The starting design was a 63-residue minibinder that laid its helix and the adjoining strands against a largely helical surface of a GIY-YIG nuclease family protein from Streptomyces.

Target sequence: MRVQGRAREEVRAFLSEDGFREHRLYVLEIAGSHPHIKIGYSSDPWGRLTQHIGEMNRWYHTLIRAHVSEPLSDKHSGRQAEDRAHSFMRRLYPVAAPSSRETFMGTDFNAGTACVDVAVSLTKYPACA

Starting binder sequence: MIREFESPDFILTITDAEVILTDIDSPGGDEVRVKIPADSLNDEEEMDNVAAKALKLFLAARR

Computed backbone of the complex, before any changes:
Amino acid sequence: MRVQGRAREEVRAFLSEDGFREHRLYVLEIAGSHPHIKIGYSSDPWGRLTQHIGEMNRWYHTLIRAHVSEPLSDKHSGRQAEDRAHSFMRRLYPVAAPSSRETFMGTDFNAGTACVDVAVSLTKYPACA
Amino acid sequence: MIREFESPDFILTITDAEVILTDIDSPGGDEVRVKIPADSLNDEEEMDNVAAKALKLFLAARR
Repeated sequence: MRVQGRAREEVRAFLSEDGFREHRLYVLEIAGSHPHIKIGYSSDPWGRLTQHIGEMNRWYHTLIRAHVSEPLSDKHSGRQAEDRAHSFMRRLYPVAAPSSRETFMGTDFNAGTACVDVAVSLTKYPACA
Repeated sequence: MIREFESPDFILTITDAEVILTDIDSPGGDEVRVKIPADSLNDEEEMDNVAAKALKLFLAARR
């Protein structure tokens, strides 16, 4: 099984039937000439993953692993959680990011997963009512 | 109020006093705790500051 195909299969197995149209954050571990992770948001995580794989092929990059978060209730919550996850990553890894705000070099997939899941948890379940 | 959230790699616990990240593979062992400043539970920005500090300590400990 090719690495990109394995990563896609794992996302598909994680998503429920409705999960293809749910608001989720994702983390992509990308290998190649410029190894990095991407942290993003989509209301269509499966479709978004396919777009990213197309971009990776243009740059001779390969998707190694992918993580998809618990769902958020709407686009506003999704964008809020995304901003929080990006902010956590920038605080932990203050080295200048590449040209994209969702791309992080000098970090690892587990760090991205942790930042994403904490950001989603804080957004879905505020600490105090 | 105490809330727990489980991720593949950790348990996130939020009390009225602390944000706690616990390594799933080391129950009762490896955890980090960051104190929540008084009256900050409804302050989203301050809770993000606390969570970021907890994440930094947690990830540094795991290497």

On the binder's helix, Leu55 sat in a hydrophobic pocket formed by target Phe88, Leu92, Ala114, Cys115 and Val118, while binder Ala51 and Ala52 flanked the same phenylalanine. Binder Glu44 and Asp48 formed salt bridges with target Arg84. From the strands, Phe10 rested on target Ala114, Asp117 and Val118, and binder Phe5 on target Ser121 and Tyr125.

Nothing was measured: all structures were predicted, and each effect came from comparing the computed interfaces. Every mutant was made from, and judged against, the best binder so far, called the incumbent.

## Mutant 1

Lysine in place of Glu44 and arginine in place of Asp48 were predicted to weaken binding greatly. Both acids had paired with target Arg84, so the mutations probably set positive charges against a positive charge. The binder could no longer be placed reliably.

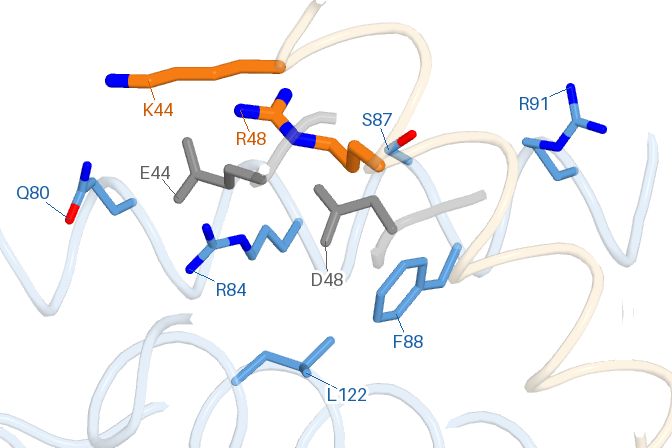
Lys44 and Arg48 (orange) and the side chains they replaced (gray), with target Gln80, Arg84 and Phe88 (blue). Here and below, any dashes link polar atoms that lie close in one sampled model; the text follows the consensus of the predictions, so the two can differ.

## Mutant 2

Asparagine in place of Asp9 and leucine in place of Met47 left computed binding essentially unchanged. Both positions were peripheral: Asn9 settled against target Thr113, while binder Leu47 only grazed target Leu122 and Ala127. The starting design remained the incumbent.

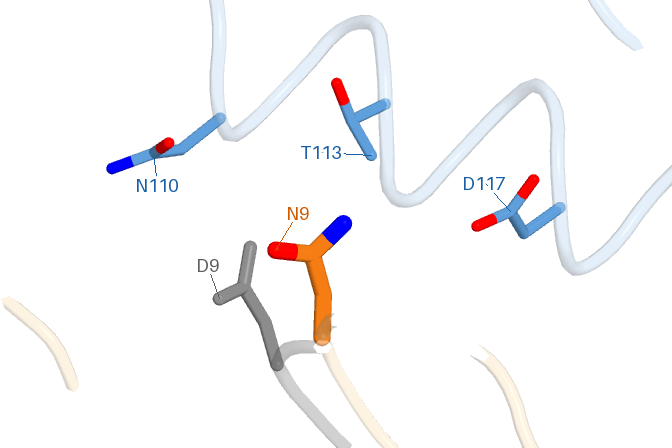
Asparagine in place of Asp9, with target Asn110, Thr113 and Asp117.

## Mutant 3

With methionine in place of Phe10 and asparagine in place of Leu55, computed binding went down sharply. No dependable arrangement of the complex emerged. A polar amide would be costly to bury where leucine had met target Phe88 and Val118, although the two mutations were not tested separately.

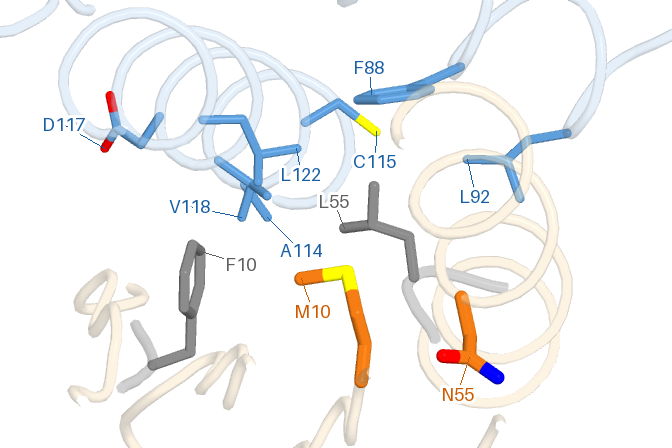
Binder mutations Met10 and Asn55, with target Phe88, Ala114 and Val118.

## Mutant 4

Leucine in place of Glu46 and valine in place of Ala52 came out level in the prediction and were not kept. Position 46 made no lasting target contact with either side chain, and Val52 touched target Phe88 and Arg91 just as alanine had.

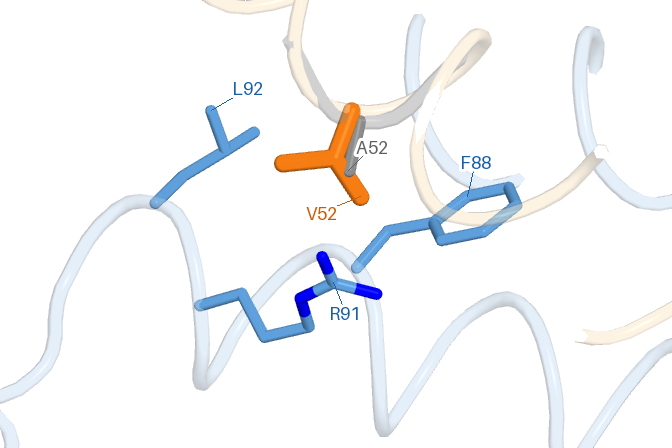
Valine in place of Ala52, with target Phe88, Arg91 and Leu92.

## Mutant 5

Glutamate in place of Arg3 and isoleucine in place of Leu55 roughly matched the incumbent in silico, without replacing it. Glu3 lost arginine's faint contacts with the target's C-terminal tail. Binder Ile55 held target Phe88, Cys115 and Val118 but not Leu92 or Ala114, suggesting that the pocket tolerated another aliphatic residue of equal size.

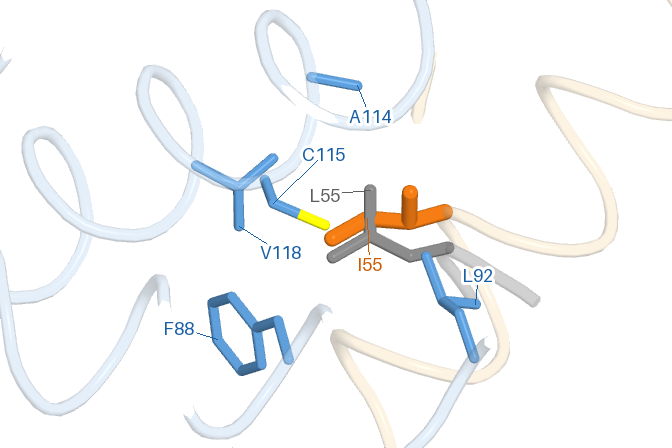
Isoleucine in place of Leu55, with target Phe88, Cys115 and Val118.

## Mutant 6

Asparagine in place of Asp9 and leucine in place of Phe10 were predicted to strengthen binding, and this mutant became the incumbent. Leu10 kept the ring's contacts with target Ala114, Asp117 and Val118. Binder Asn9 removed a negative charge near target Asp117 and hydrogen-bonded to it. Since Asn9 had brought no gain in mutant 2, the leucine or the combination probably mattered.

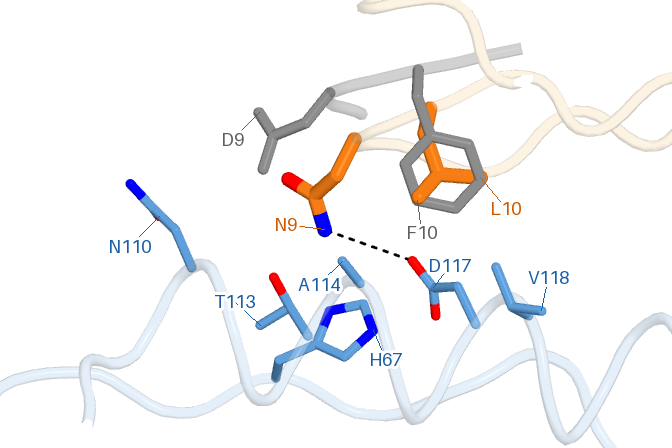
Binder mutations Asn9 and Leu10, with target Ala114, Asp117 and Val118.

## Mutant 7

Lysine in place of Glu6 and glutamine in place of Leu10 underperformed in silico. Position 6 stayed clear of the target. Binder Gln10 hydrogen-bonded to target Asp117 but let go of Val118, and the polar bond apparently did not repay the lost hydrophobic packing.

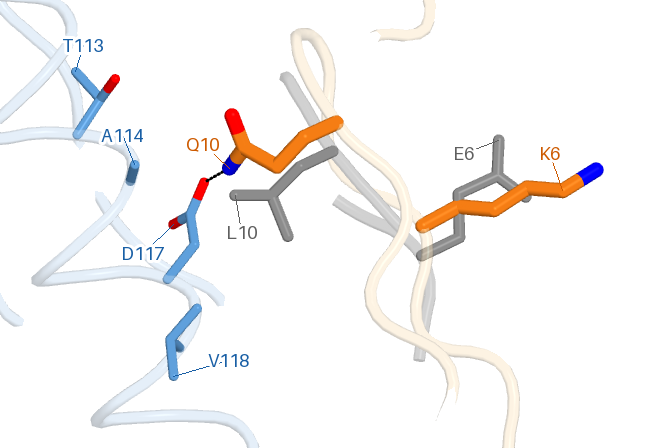
Binder mutations Lys6 and Gln10, with target Ala114, Asp117 and Val118.

## Mutant 8

Threonine in place of Glu44 and tyrosine in place of Leu55 were predicted to destabilize the complex severely. The binder found no reliable position. Threonine could not form the salt bridge to target Arg84, but the likelier problem was a tyrosine too bulky for leucine's pocket.

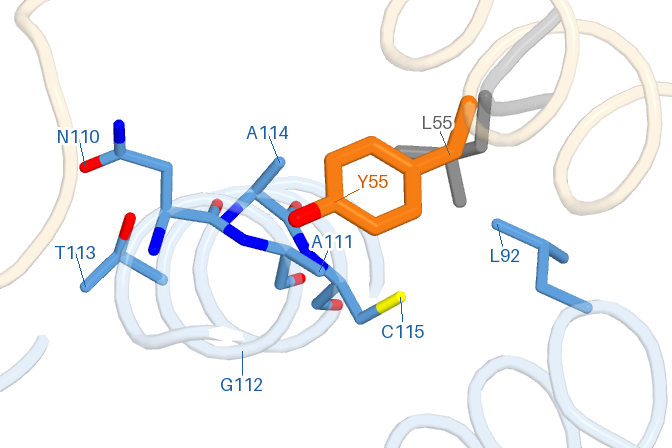
Tyrosine in place of Leu55, overlaid on the incumbent's pose, with target Leu92, Ala111, Ala114 and Cys115.

## Mutant 9

The mutant with tyrosine in place of Ala52 and arginine in place of Leu55 came out far behind in the prediction. Both original residues had lain against target Phe88, and the new contacts were too uncertain to describe. Crowding by the ring and burial of a charge were both plausible causes.

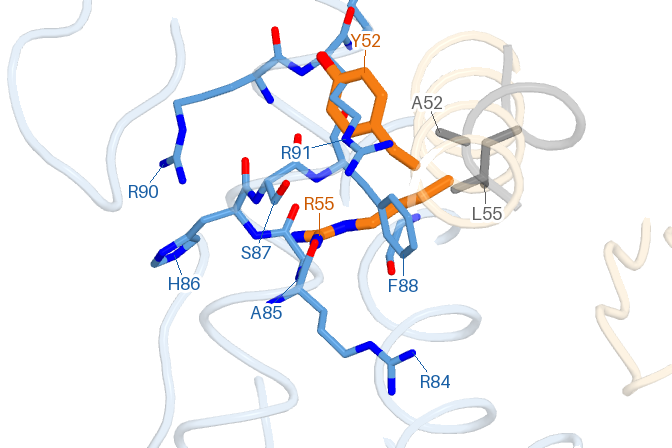
Binder mutations Tyr52 and Arg55, overlaid on the incumbent's pose, with target Phe88, Arg91 and Leu92.

## Mutant 10

With leucine in place of Val19 and valine in place of Ala52, computed binding went up, and both mutations were carried forward. Val52 reached target Phe88 and Arg91, where the incumbent's alanine met only Phe88. Binder Leu19 newly brushed target Leu122, and binder Arg3 and Phe5 gained packing near the target's C-terminus. Val52 had brought no gain in mutant 4, so it could not take sole credit.

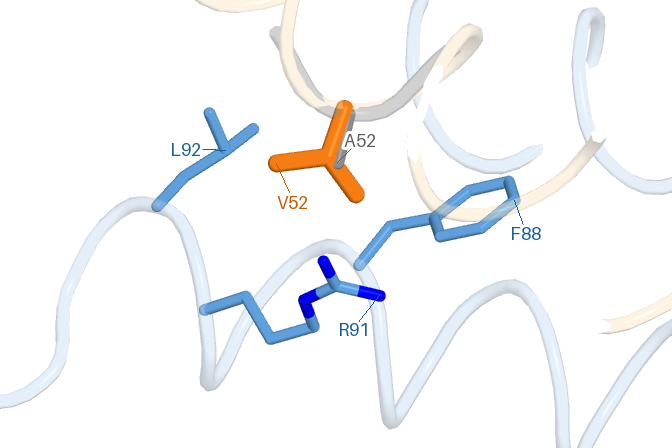
Valine in place of Ala52, with target Phe88, Arg91 and Leu92.

## Mutant 11

Leucine in place of Phe5 and arginine in place of Asn49 were predicted to weaken binding. Leu5 retained target Ser121 and Tyr125 but lost Lys124. Binder Asn49 had hydrogen-bonded to target Arg91, which the like-charged arginine hardly reached. Either loss could have contributed.

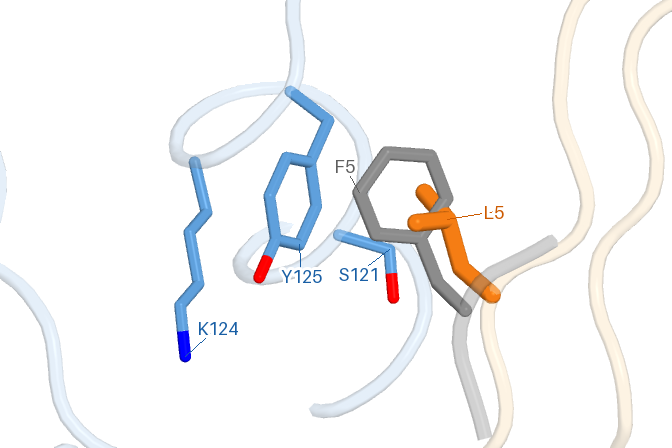
Leucine in place of Phe5, with target Ser121, Lys124 and Tyr125.

## Mutant 12

Histidine in place of Asn9 and valine in place of Ala51 came out behind in the prediction. Position 9 remained marginal, and Val51 added target Leu122 to alanine's contact with Phe88. Binder Arg3 and Phe5 rearranged or lost contacts, so the extra bulk may have nudged the strands.

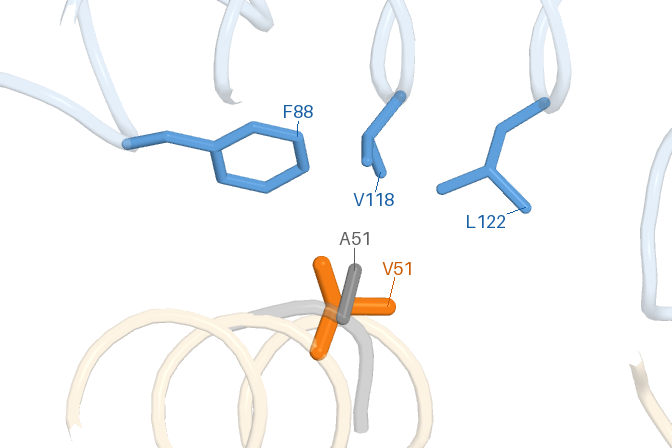
Valine in place of Ala51, with target Phe88, Val118 and Leu122.

## Mutant 13

With threonine in place of Phe5 and methionine in place of Ile14, computed binding went down. Thr5 hydrogen-bonded to target Ser121 but lost Lys124 and Tyr125, while binder Met14 traded target Tyr125 for Ala127. Taking both side chains off that tyrosine probably outweighed the new bond.

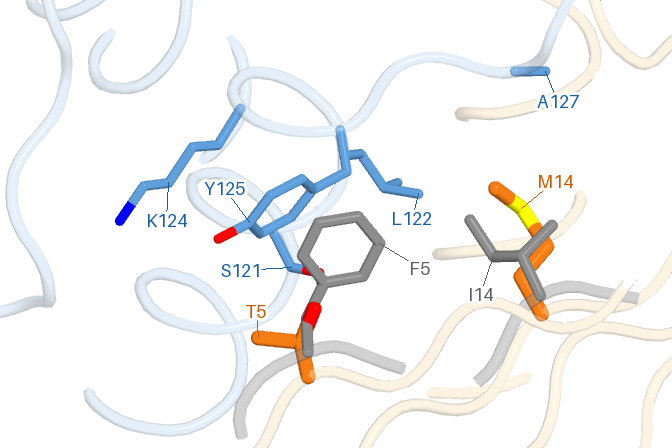
Binder mutations Thr5 and Met14, with target Ser121, Tyr125 and Ala127.

## Mutant 14

Phenylalanine in place of Leu10 and valine in place of Ile14 were predicted to destabilize the complex. The shorter Val14 no longer reached target Tyr125. Binder Phe10 touched the same residues as leucine, so a preference for leucine, though consistent with mutant 6, was not explained by its contacts.

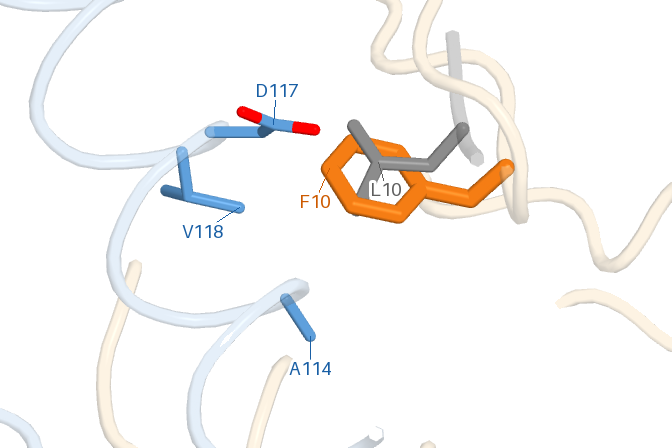
Phenylalanine in place of Leu10, with target Ala114, Asp117 and Val118.

## Mutant 15

Tyrosine in place of both Leu41 and Ala51 underperformed by a wide margin in silico. Position 41 only skimmed the target's tail before and after. Binder Tyr51 met target Phe88 and Leu122, but binder Arg3 and Phe5 lost packing, again suggesting that bulk at position 51 disturbed the fit elsewhere.

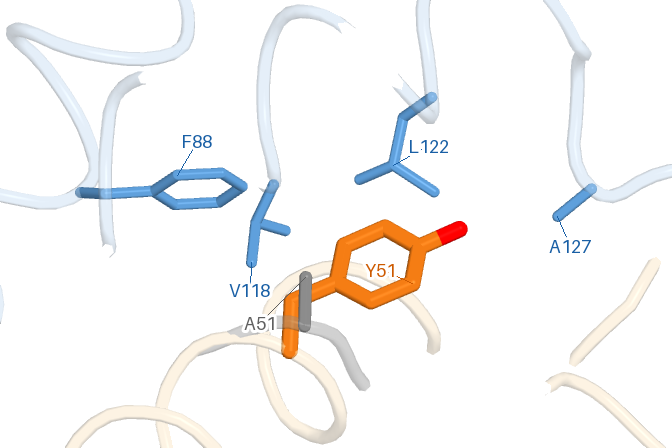
Tyrosine in place of Ala51, with target Phe88, Val118 and Leu122.

## Mutant 16

With lysine in place of Glu44 and arginine in place of Ala51, computed binding fell steeply. Lys44 lost glutamate's contacts with target Gln80 and Arg84. Binder Arg51 stretched past target Phe88 and Leu122 to the backbone of Cys128. The binder shifted and its strands lost contacts, as though the long side chain had acted as a wedge.

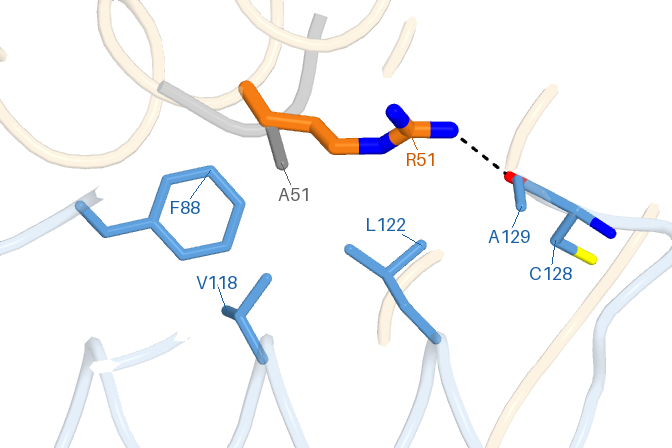
Arginine in place of Ala51, with target Phe88, Leu122 and Cys128.

## Mutant 17

Glutamine in place of Arg3 and tyrosine in place of Phe5 underperformed the incumbent in silico. Both new residues kept target Tyr125, but the glutamine lost target Cys128 and the tyrosine lost target Lys124. A looser hold on this region was the likely cost.

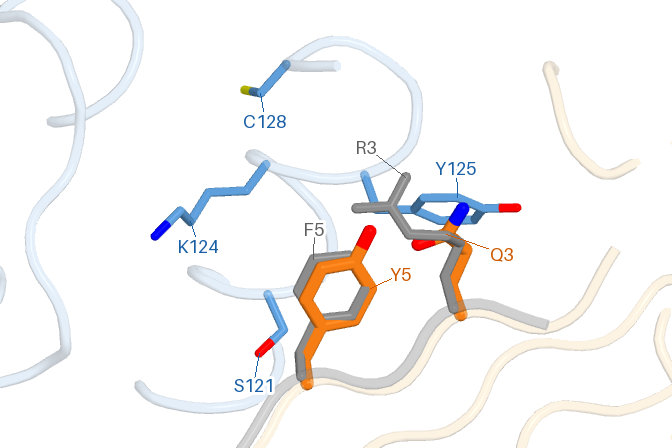
Binder mutations Gln3 and Tyr5, with target Lys124, Tyr125 and Cys128.

## Mutant 18

Glycine in place of Asn9 and methionine in place of Ile14 were predicted to weaken binding. Met14 again failed to cover target Tyr125. Binder Gly9 made no stable contact and may have loosened its loop, where Ser7 lost a hydrogen bond to target Asp117.

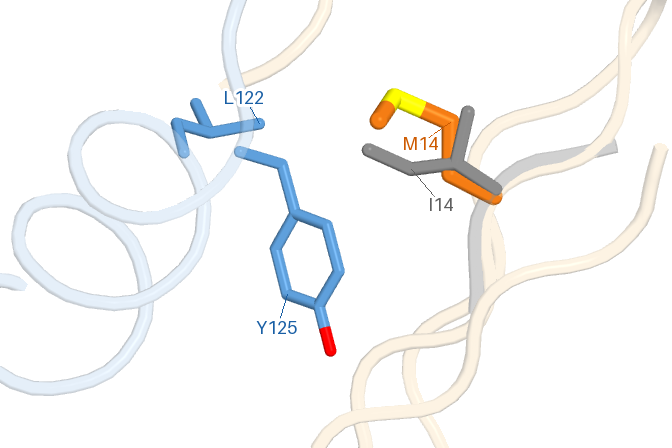
Methionine in place of Ile14, with target Leu122 and Tyr125.

## Mutant 19

Alanine in place of Glu44 and isoleucine in place of Leu55 outperformed the incumbent in silico and were kept. Ala44 gave up target Gln80 and Arg84 for Cys128, indicating that this salt bridge was dispensable. Binder Ile55 retained all of leucine's pocket contacts except target Ala114. Binder Leu41 gained a backbone hydrogen bond to target Tyr125, and binder Met47 reached target Cys128. Ile55 had brought no gain in mutant 5, so a closer fit of the tail near Ala44 may have helped, though neither mutation was isolated.

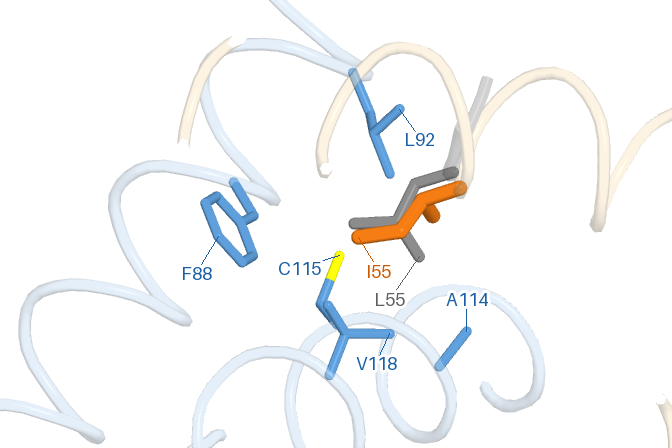
Isoleucine in place of Leu55, with target Phe88, Leu92, Cys115 and Val118.

## The resulting design

Mutant 19 was the best overall and came out far ahead of the starting design in the prediction, with a confidently modelled interface. It carried Asn9, Leu10, Leu19, Ala44, Val52 and Ile55.

Final binder sequence: MIREFESPNLILTITDAELILTDIDSPGGDEVRVKIPADSLNDAEEMDNVAVKAIKLFLAARR

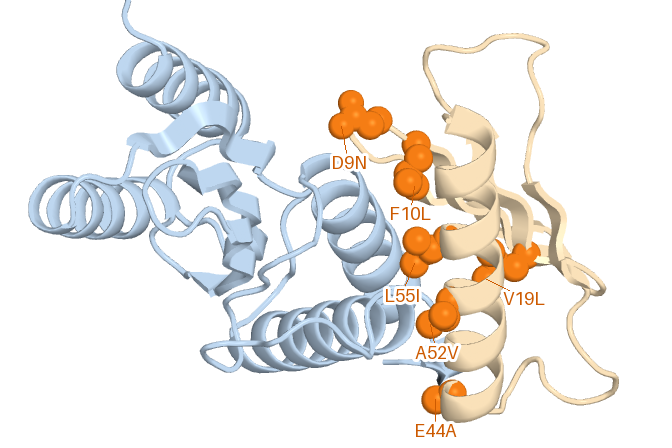
The final complex, with the target in pale blue, the binder in pale orange and side chains that differ from the start as orange spheres.

## What the predictions favored

The predictions favored a closely fitted hydrophobic center. Binder position 55 suited leucine or isoleucine against target Phe88, Cys115 and Val118, whereas every mutant with a polar, charged or aromatic residue there fell far behind. Beside it, the binder did best with alanine at 51 and a small residue, valine or alanine, at 52. On the strands, the preferred residues were leucine at 10, against target Ala114 and Val118, and phenylalanine at 5 with isoleucine at 14, both against target Tyr125.

At the polar rim, the best design kept binder Asp48 paired with target Arg84 and binder Asn49 with target Arg91, while alanine sufficed at 44. Because mutations came in pairs, these single-position preferences remained inferences. The predictions argued against positive charges facing the target's arginines, added bulk at binder position 51, and hydrogen bonds gained at the expense of packing on target Val118 or Tyr125.